The target is 73_t:CDS:1, a protein from Racocetra fulgida: MANAFPSQLVKRQSSFGSCPAFLDIPKITNVTLIPDPPKANSPLEVKGSANTNDDIVDGMFFVFKIFNGNEKIYSNAIGICDVVTDCPTKVFDFDERYDLKDLPSSYSITVAIGANSSILACGFAQVN

The starting design is a 63-residue minibinder: VFHFHFNYGDDEIDFFQQFVAAVANELEKRGGPASKEEQAELKKLYEIEKKEYEAEMAKKKQQ

Predicted starting complex, target first:
């Protein structure tokens, strides 16, 4: 029997764009999700790169979150200068793995670089 | 025009990303993107709500 499901994952490919209302913040749009779309209760690999106008310095994070509406349902943050050797820097190449929990049928993903109220880059995707 | 409810989280980036998610949810419900005027309104709203968030976090630290 031929594989009946190979095309379903392609139909729902996530597209990362600018974060709504924040067009002047550098965009994180070079993001690859594996799998795409993400699957509930399964590993997710998030790969890509971000460029910032201001330096990424000690104490800044790469933050991955999943929301159902405005309810946060997954969150992870890493200290960028804890994992790269060249801070201060304006580039962060990421390849992160997360163990996801339950997911609703529709949710959003945000990725951001920053600290406190200082946001250096942001990416957003809606998964339906 | 926009009315949101926020939950305050553990870190300061949390509010920014929560606001982004709330805006995106509202735009999806209305079936279209924000106009240029609405985007300016949203940025103003973000600054107002961020100040309120910071005030609430300051109260938690004092308690």
């Amino acid at each position: 029997m031929a594989n009946a499901f190979p095309s379903q994952l392609v139909k729902r490919q996530s597209s990362f764009g600018s974060c709504p209302a924040f067009l002047d913040i550098p965009k994180i749009t070079n993001v690859t999700l594996i799998p795409d779309p993400p699957k509930a209760n399964s590993p997710l690999e998030v790969k890509g790169s971000a460029n910032t106008n201001d330096d990424i310095v000690d104490g800044m994070f790469f933050v991955f979150k999943i929301f159902n509406g405005n309810e946060k349902i997954y969150s992870n943050a890493i200290g960028i200068c804890d994992v790269v050797t060249d801070c201060p820097t304006k580039v962060f190449d990421f390849d992160e793995r997360y163990d996801l929990k339950d997911l609703p049928s529709s949710y959003s993903i945000t990725v951001a670089i920053g600290a406190n109220s200082s946001i250096l880059a942001c990416g957003f995707a809606q998964v339906n | 025009v926009f009315h949101f409810h926020f939950n305050y989280g553990d870190d300061e980036i949390d509010f920014f990303q929560q606001f982004v998610a709330a805006v995106a949810n509202e735009l999806e419900k209305r079936g279209g993107p924000a106009s240029k005027e609405e985007q300016a309104e949203l940025k103003k709203l973000y600054e107002i709500e961020k100040k309120e968030y910071e005030a609430e976090m300051a109260k938690k630290k004092q308690q």

The site combines target strands carrying V63, K65, F67, I119 and F124 with loops around F22, N70 and N116. The binder meets it mainly through helix 1, while helix 2 reaches the F22 loop. Every structure and binding outcome here is a computer prediction, not a measurement. Each step mutates the current lead, the best binder so far.

Problem: True or false: I13F with A22S costs the starting design some binding.

Solution: True, predicted binding drops. Binder I13, in helix 1, rests against target V63, A112, G114 and I119, while binder A22 only grazes target N70. The mutant cannot be placed reliably. A phenyl ring may crowd position 13, but the mutations are not tested separately. Neither is kept.

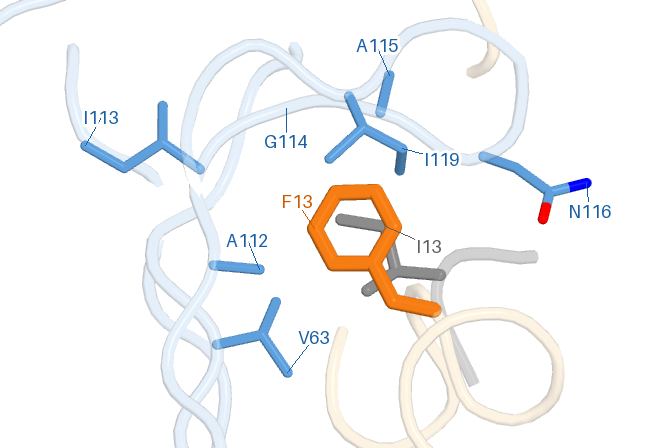
I13F beside target V63, A112 to N116 and I119, with the old side chain gray, the new one orange and target residues blue. Here and below, any dashes link polar atoms that lie close in one sampled model; some don't hold up in repeat predictions, and the text doesn't count them.

Problem: Will E12F, E28Q and Q62A let the binder engage the target more strongly?

Solution: Yes, more strongly in the model. In helix 1, E12 reaches only target N116, whereas F12 covers N116 through I119, plausibly burying more surface. E28Q gives up a hydrogen bond to target N128, and position 62 in helix 2 has no lasting contact either way. All three join the current lead.

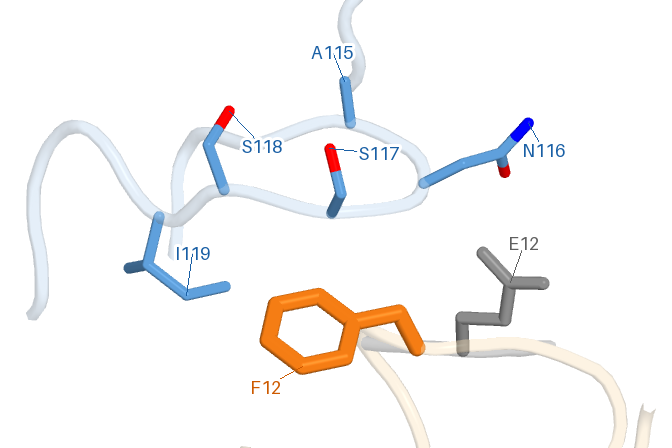
E12F beside target A115 to I119.

Problem: Do I13L, V20L and A22I weaken or strengthen the binder's grip?

Solution: They greatly weaken the predicted grip, leaving no trustworthy bound arrangement. Binder V20 normally nestles against target C19, F22 and F124, and binder I13 against V63 and I119. Leucine branches differently and may fit poorly, though added bulk at peripheral position 22 could also matter. The current lead stands.

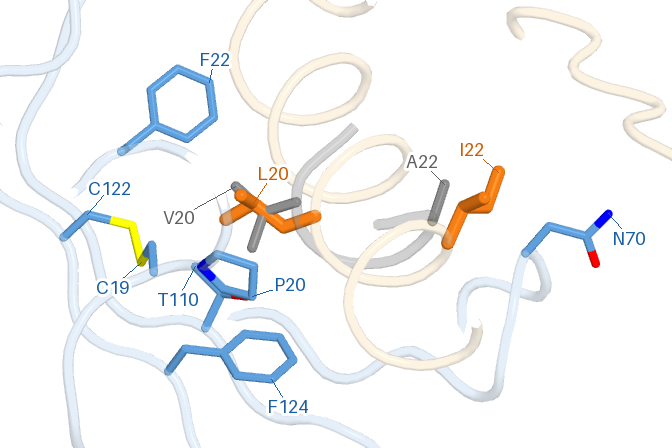
V20L and A22I near target C19, F22, N70 and F124.

Problem: Suppose we swap in Q17M and Y46W. Is that an upgrade for binding?

Solution: Yes, a predicted upgrade, and both are kept. Binder Q17 hydrogen-bonds to target T110 and the V63 backbone. Methionine forfeits those bonds but lies across target V63, K65 and T110 to A112, suggesting that nonpolar packing suits these strands. In helix 2, W46 meets target F22 as tyrosine does, with a larger ring system. Either mutation could supply the gain.

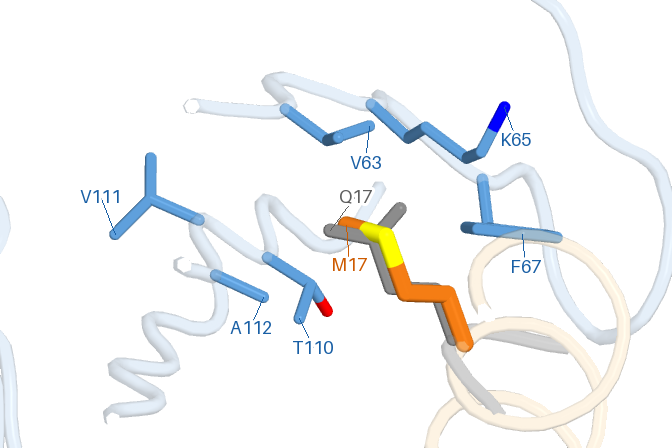
Q17M beside target V63, K65, F67 and T110 to A112.

Problem: Are M17D and F19L likely to reinforce the interaction?

Solution: No, they are predicted to undermine it badly, and no convincing complex emerges. Aspartate puts a charge where binder M17 covers target V63 and A112, probably a costly place to shed water. F19L also removes an aromatic partner of target F22. Both are dropped.

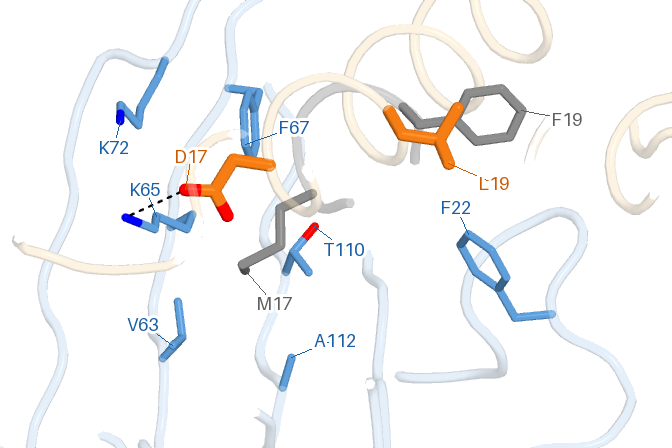
M17D and F19L near target F22, V63, K65 and A112.

Problem: True or false: F12Y, I13F and A24V cost the binder some binding.

Solution: True, the computed loss is large, so none stays. Binder Y12 loses target S118, and F13 loses target F61. Binder V24 adds target P20, but binder A21 slips off F67. The bulkier side chains may shift how helix 1 sits.

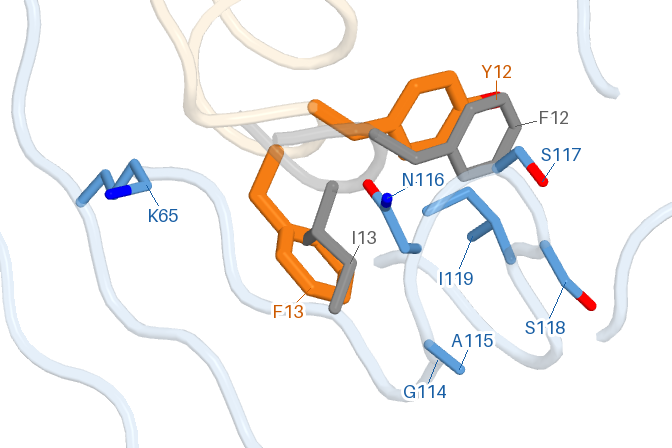
I13F and F12Y beside target K65 and G114 to I119.

Problem: Will F12I and F19I make the binder engage more strongly?

Solution: No, far less strongly by prediction. Binder I12 retains only N116 of the four target residues that F12 covers, while I19 still touches target F22. Isoleucine is hydrophobic too, so the broad, flat shape of one or both rings seems to matter. Both phenylalanines stay.

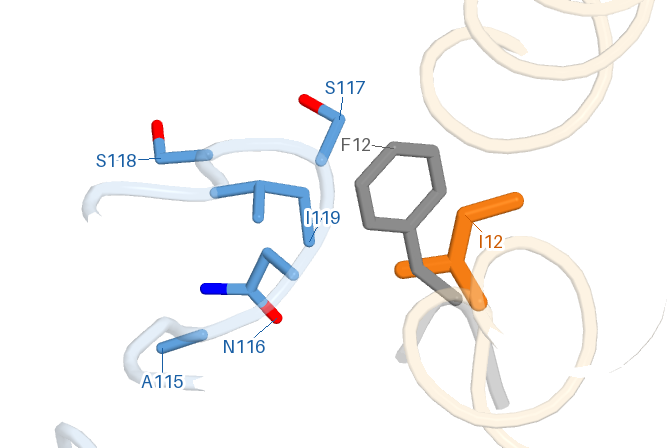
F12I beside target A115 to I119.

Problem: Do A21L and A24V loosen or tighten the grip?

Solution: They sharply loosen the modelled grip and are discarded. These helix 1 alanines face target F67 and F124, respectively. Their small methyl groups probably let the helix approach those rings closely, although the mutant yields no dependable structure to check.

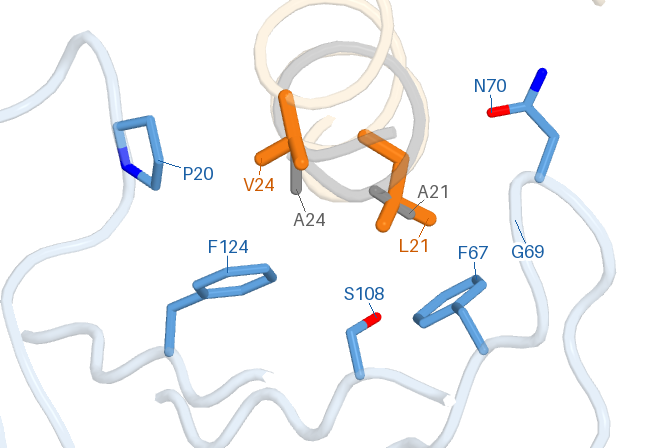
A21L and A24V near target P20, F67 and F124.

Problem: Suppose A21E and K43R go in. Is that an upgrade?

Solution: No, a steep predicted downgrade, and the pair is rejected. Binder E21 keeps target F67 and adds hydrogen bonds to S108 and the G69 backbone. In helix 2, R43 preserves lysine's salt bridge to target D24 and adds packing against target A21 and F22. These extra contacts do not explain the loss, though partly burying glutamate's charge might.

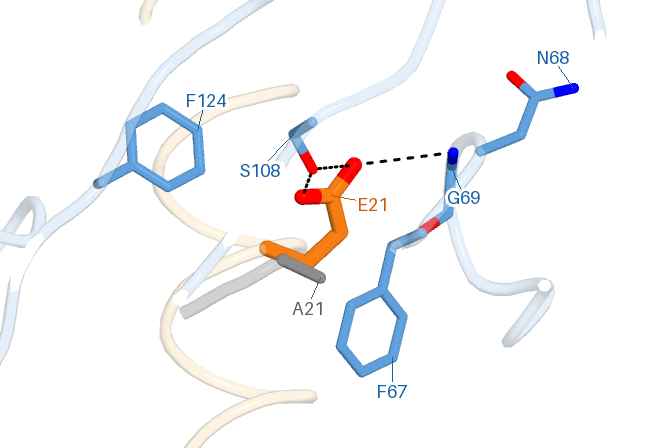
A21E beside target F67, G69 and S108.

Problem: Is the interaction likely to be reinforced by D10M and K43R?

Solution: Yes, the model finds it reinforced, and both enter the current lead. Binder R43 again lies along target A21 and F22 while pairing with D24. Loop position 10 has no persistent target contact before or after, so arginine is the likelier contributor. That also casts suspicion on A21E in the previous step.

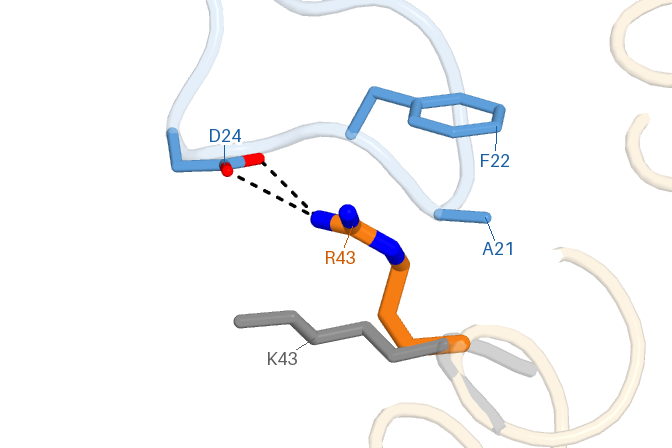
K43R beside target A21, F22 and D24.

Problem: True or false: I13K, F16L, F19V and R43K together sacrifice binding.

Solution: True, predicted binding falls heavily, with no credible placement on the target. Lysine brings charge to where binder I13 meets target V63 and I119. F16L removes a ring seated among target F22, I25, I119 and C122, and the other two mutations shrink further partners of F22. None is retained.

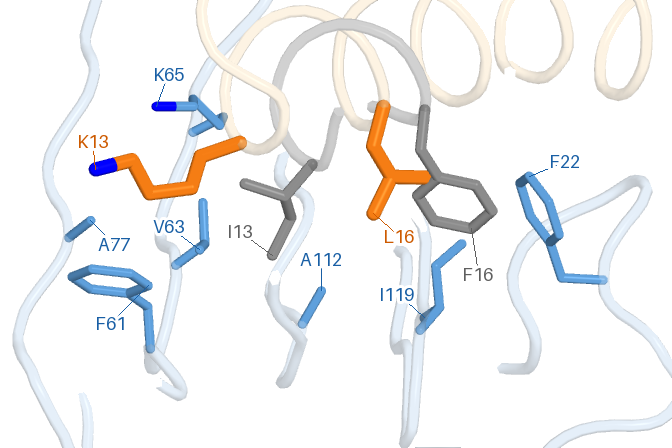
I13K and F16L near target F22, V63, K65 and I119.

Problem: Will F16Y, A21L and N25D give stronger engagement?

Solution: No, it is expected to be much weaker. Binder Y16 keeps phenylalanine's partners and L21 adds target F124, but D25 loses target G69. Binder M17 also leaves target V63, K65 and V111, as though bulk at position 21 were levering the helix away. The current lead holds.

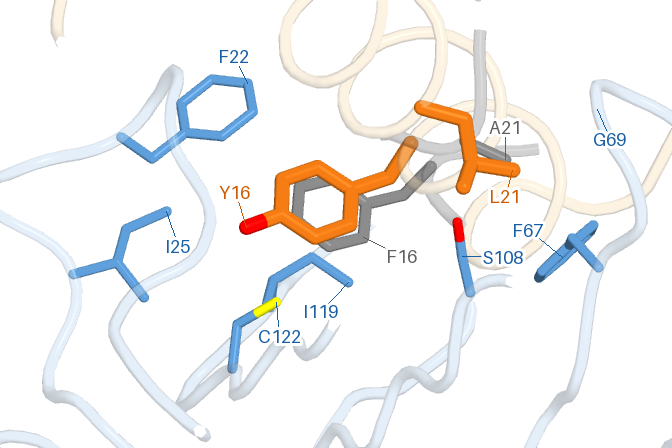
F16Y and A21L near target F22, I25, F67 and I119.

Problem: Do F12G and Q18D weaken or strengthen the binder's hold?

Solution: They weaken the computed hold severely and are set aside. Without its ring, position 12 merely brushes target N116 and S117, and glycine may also destabilize helix 1. Further along that helix, D18 loses glutamine's hydrogen bond to the target N70 backbone.

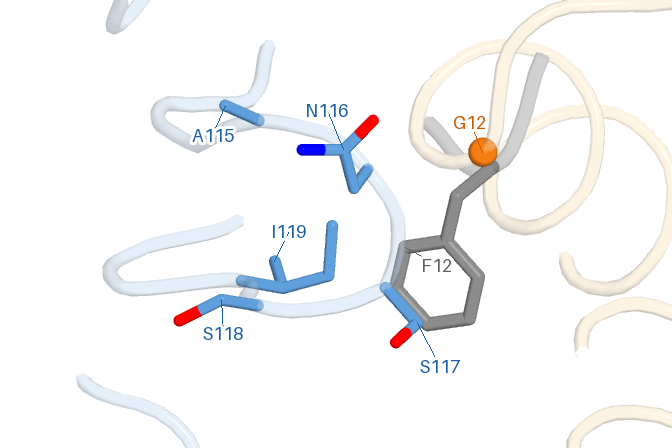
F12G beside target A115 to I119.

Problem: Suppose we introduce A22N and K61A. Does binding get an upgrade?

Solution: No, the prediction is more of a wash. Binder position 22 skims target N70 with either side chain, and position 61 in helix 2 has no regular partner, so there is probably little to gain or lose. The current lead is unchanged.

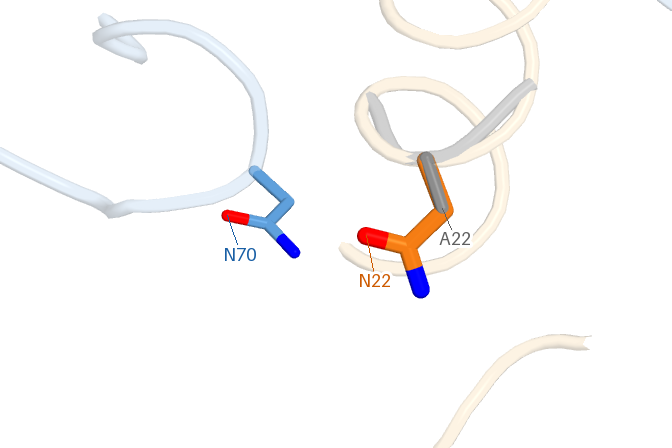
A22N beside target N70.

Problem: Are F19Y, A21T and V23L likely to bolster the interaction?

Solution: No, the modelled interaction suffers greatly, and none carries forward. All three positions keep their partners, and binder T21 even hydrogen-bonds to target T110. Elsewhere, however, binder I13 loses target I119, and Q28 loses hydrogen bonds to target Q126 and N128. Extra bulk mid-helix may disturb contacts on either side.

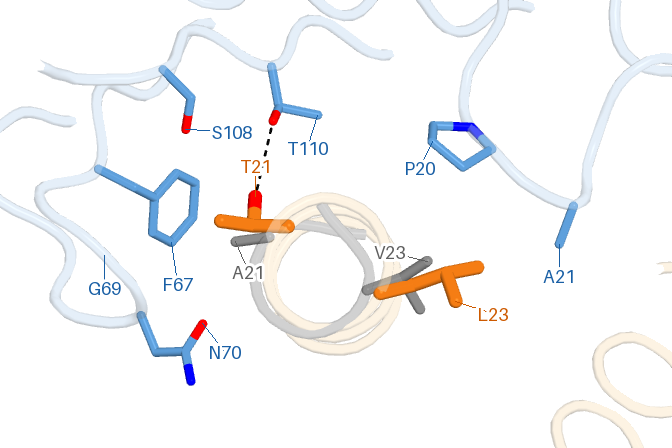
A21T and V23L near target P20, A21, F67 and T110.

Problem: True or false: I13D with N25Q reduces binding.

Solution: True, by a wide predicted margin. Binder D13 gains a salt bridge to target K65 but abandons G114 and I119, while Q25 scarcely reaches target G69. The charge pair seems a poor substitute for isoleucine's nonpolar fit. Both mutations are dropped.

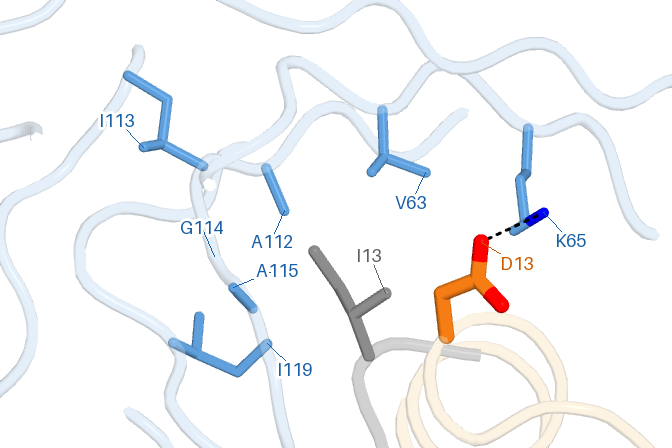
I13D beside target V63, K65, G114 and I119.

Problem: Will F12Y and V23F help the binder engage more strongly?

Solution: No, computed engagement is far weaker, so neither stays. Binder Y12 keeps all of phenylalanine's partners. Binder V23 touches target P20 and A21, but F23 loses P20, suggesting that a ring is too large for this spot on helix 1.

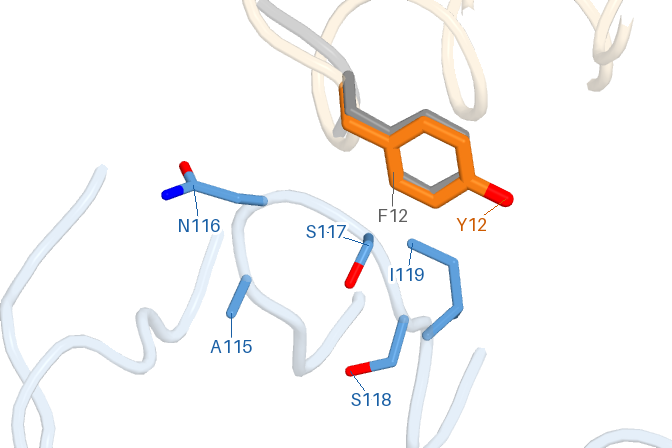
F12Y beside target A115 to I119.

Problem: Do F12Y, A24G and W46F weaken or strengthen the grip?

Solution: They weaken the predicted grip and are not adopted. Binder Y12 loses target S118, G24 lacks the methyl group that rests on target F124, and F46 offers target F22 a smaller ring. Every step containing F12Y fares worse, but none isolates it.

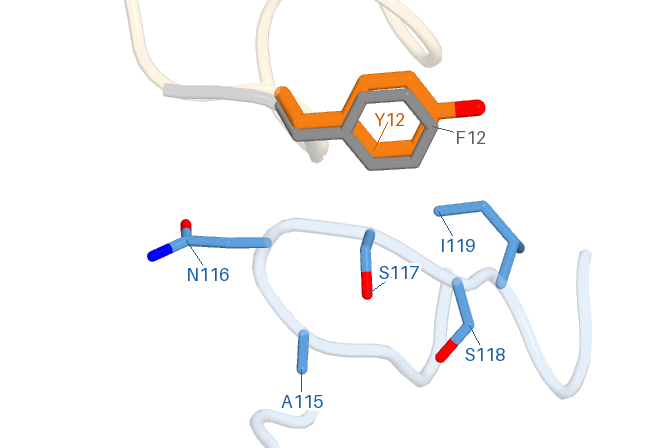
F12Y near target A115 to I119.

Problem: Suppose we combine D14S, M17I, N25M and L27D. Is that an upgrade?

Solution: Yes, a predicted upgrade, and all four helix 1 mutations are kept. S14 replaces a salt bridge to target K65 with a hydrogen bond. I17 trades target V111 and A112 for F67 while holding V63, K65 and T110. M25 extends its packing from target G69 to N70, and position 27 still hardly touches target P20. Better nonpolar fit at 17 and 25 is plausible, but the credit belongs to the group.

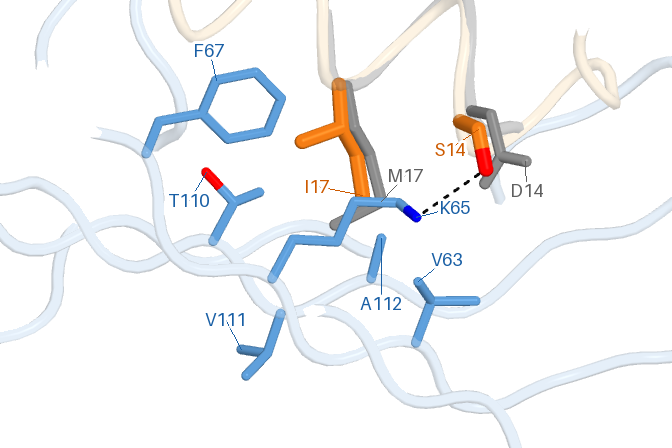
M17I and D14S beside target V63, K65, F67 and T110.

That step gives the best design overall, with a confidently modelled interface and far better predicted binding than the start. It carries D10M, E12F, D14S, Q17I, N25M, L27D, E28Q, K43R, Y46W and Q62A.

Its sequence is: VFHFHFNYGMDFISFFIQFVAAVAMEDQKRGGPASKEEQAELRKLWEIEKKEYEAEMAKKKAQ

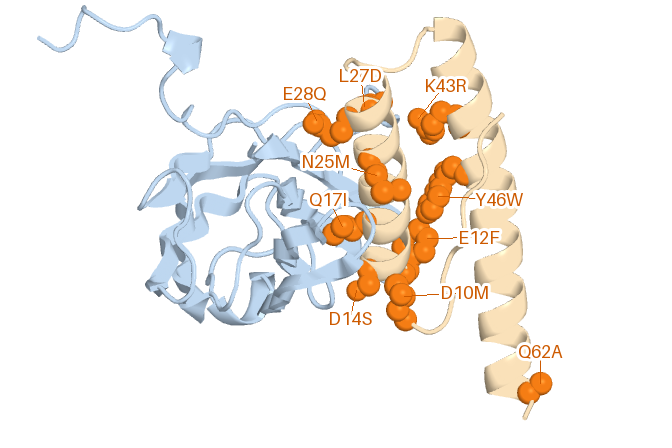
The final complex, with the target pale blue, the binder pale orange and side chains that differ from the start as orange spheres.

Against this target, the predictions favor a closely fitted, mostly nonpolar face on helix 1. That means phenylalanine at binder position 12 over target N116 to I119, isoleucine at 13, and isoleucine or methionine at 17 across the strands. Around target F22, they favor binder F16, F19 and W46, with R43 both packing against the loop and pairing with target D24. Compact side chains complete the face, with valine at binder positions 20 and 23 and alanine at 21 and 24, while the edge accommodates methionine at 25.

The predictions disfavor charge at binder positions 13, 17 and 21, replacement of the phenylalanines at 12, 16 and 19, and extra bulk at 20, 21, 23 and 24. Because the mutations come in groups, these are patterns across steps. Among the clearest is that a new hydrogen bond or salt bridge does not appear to make up for disturbed packing.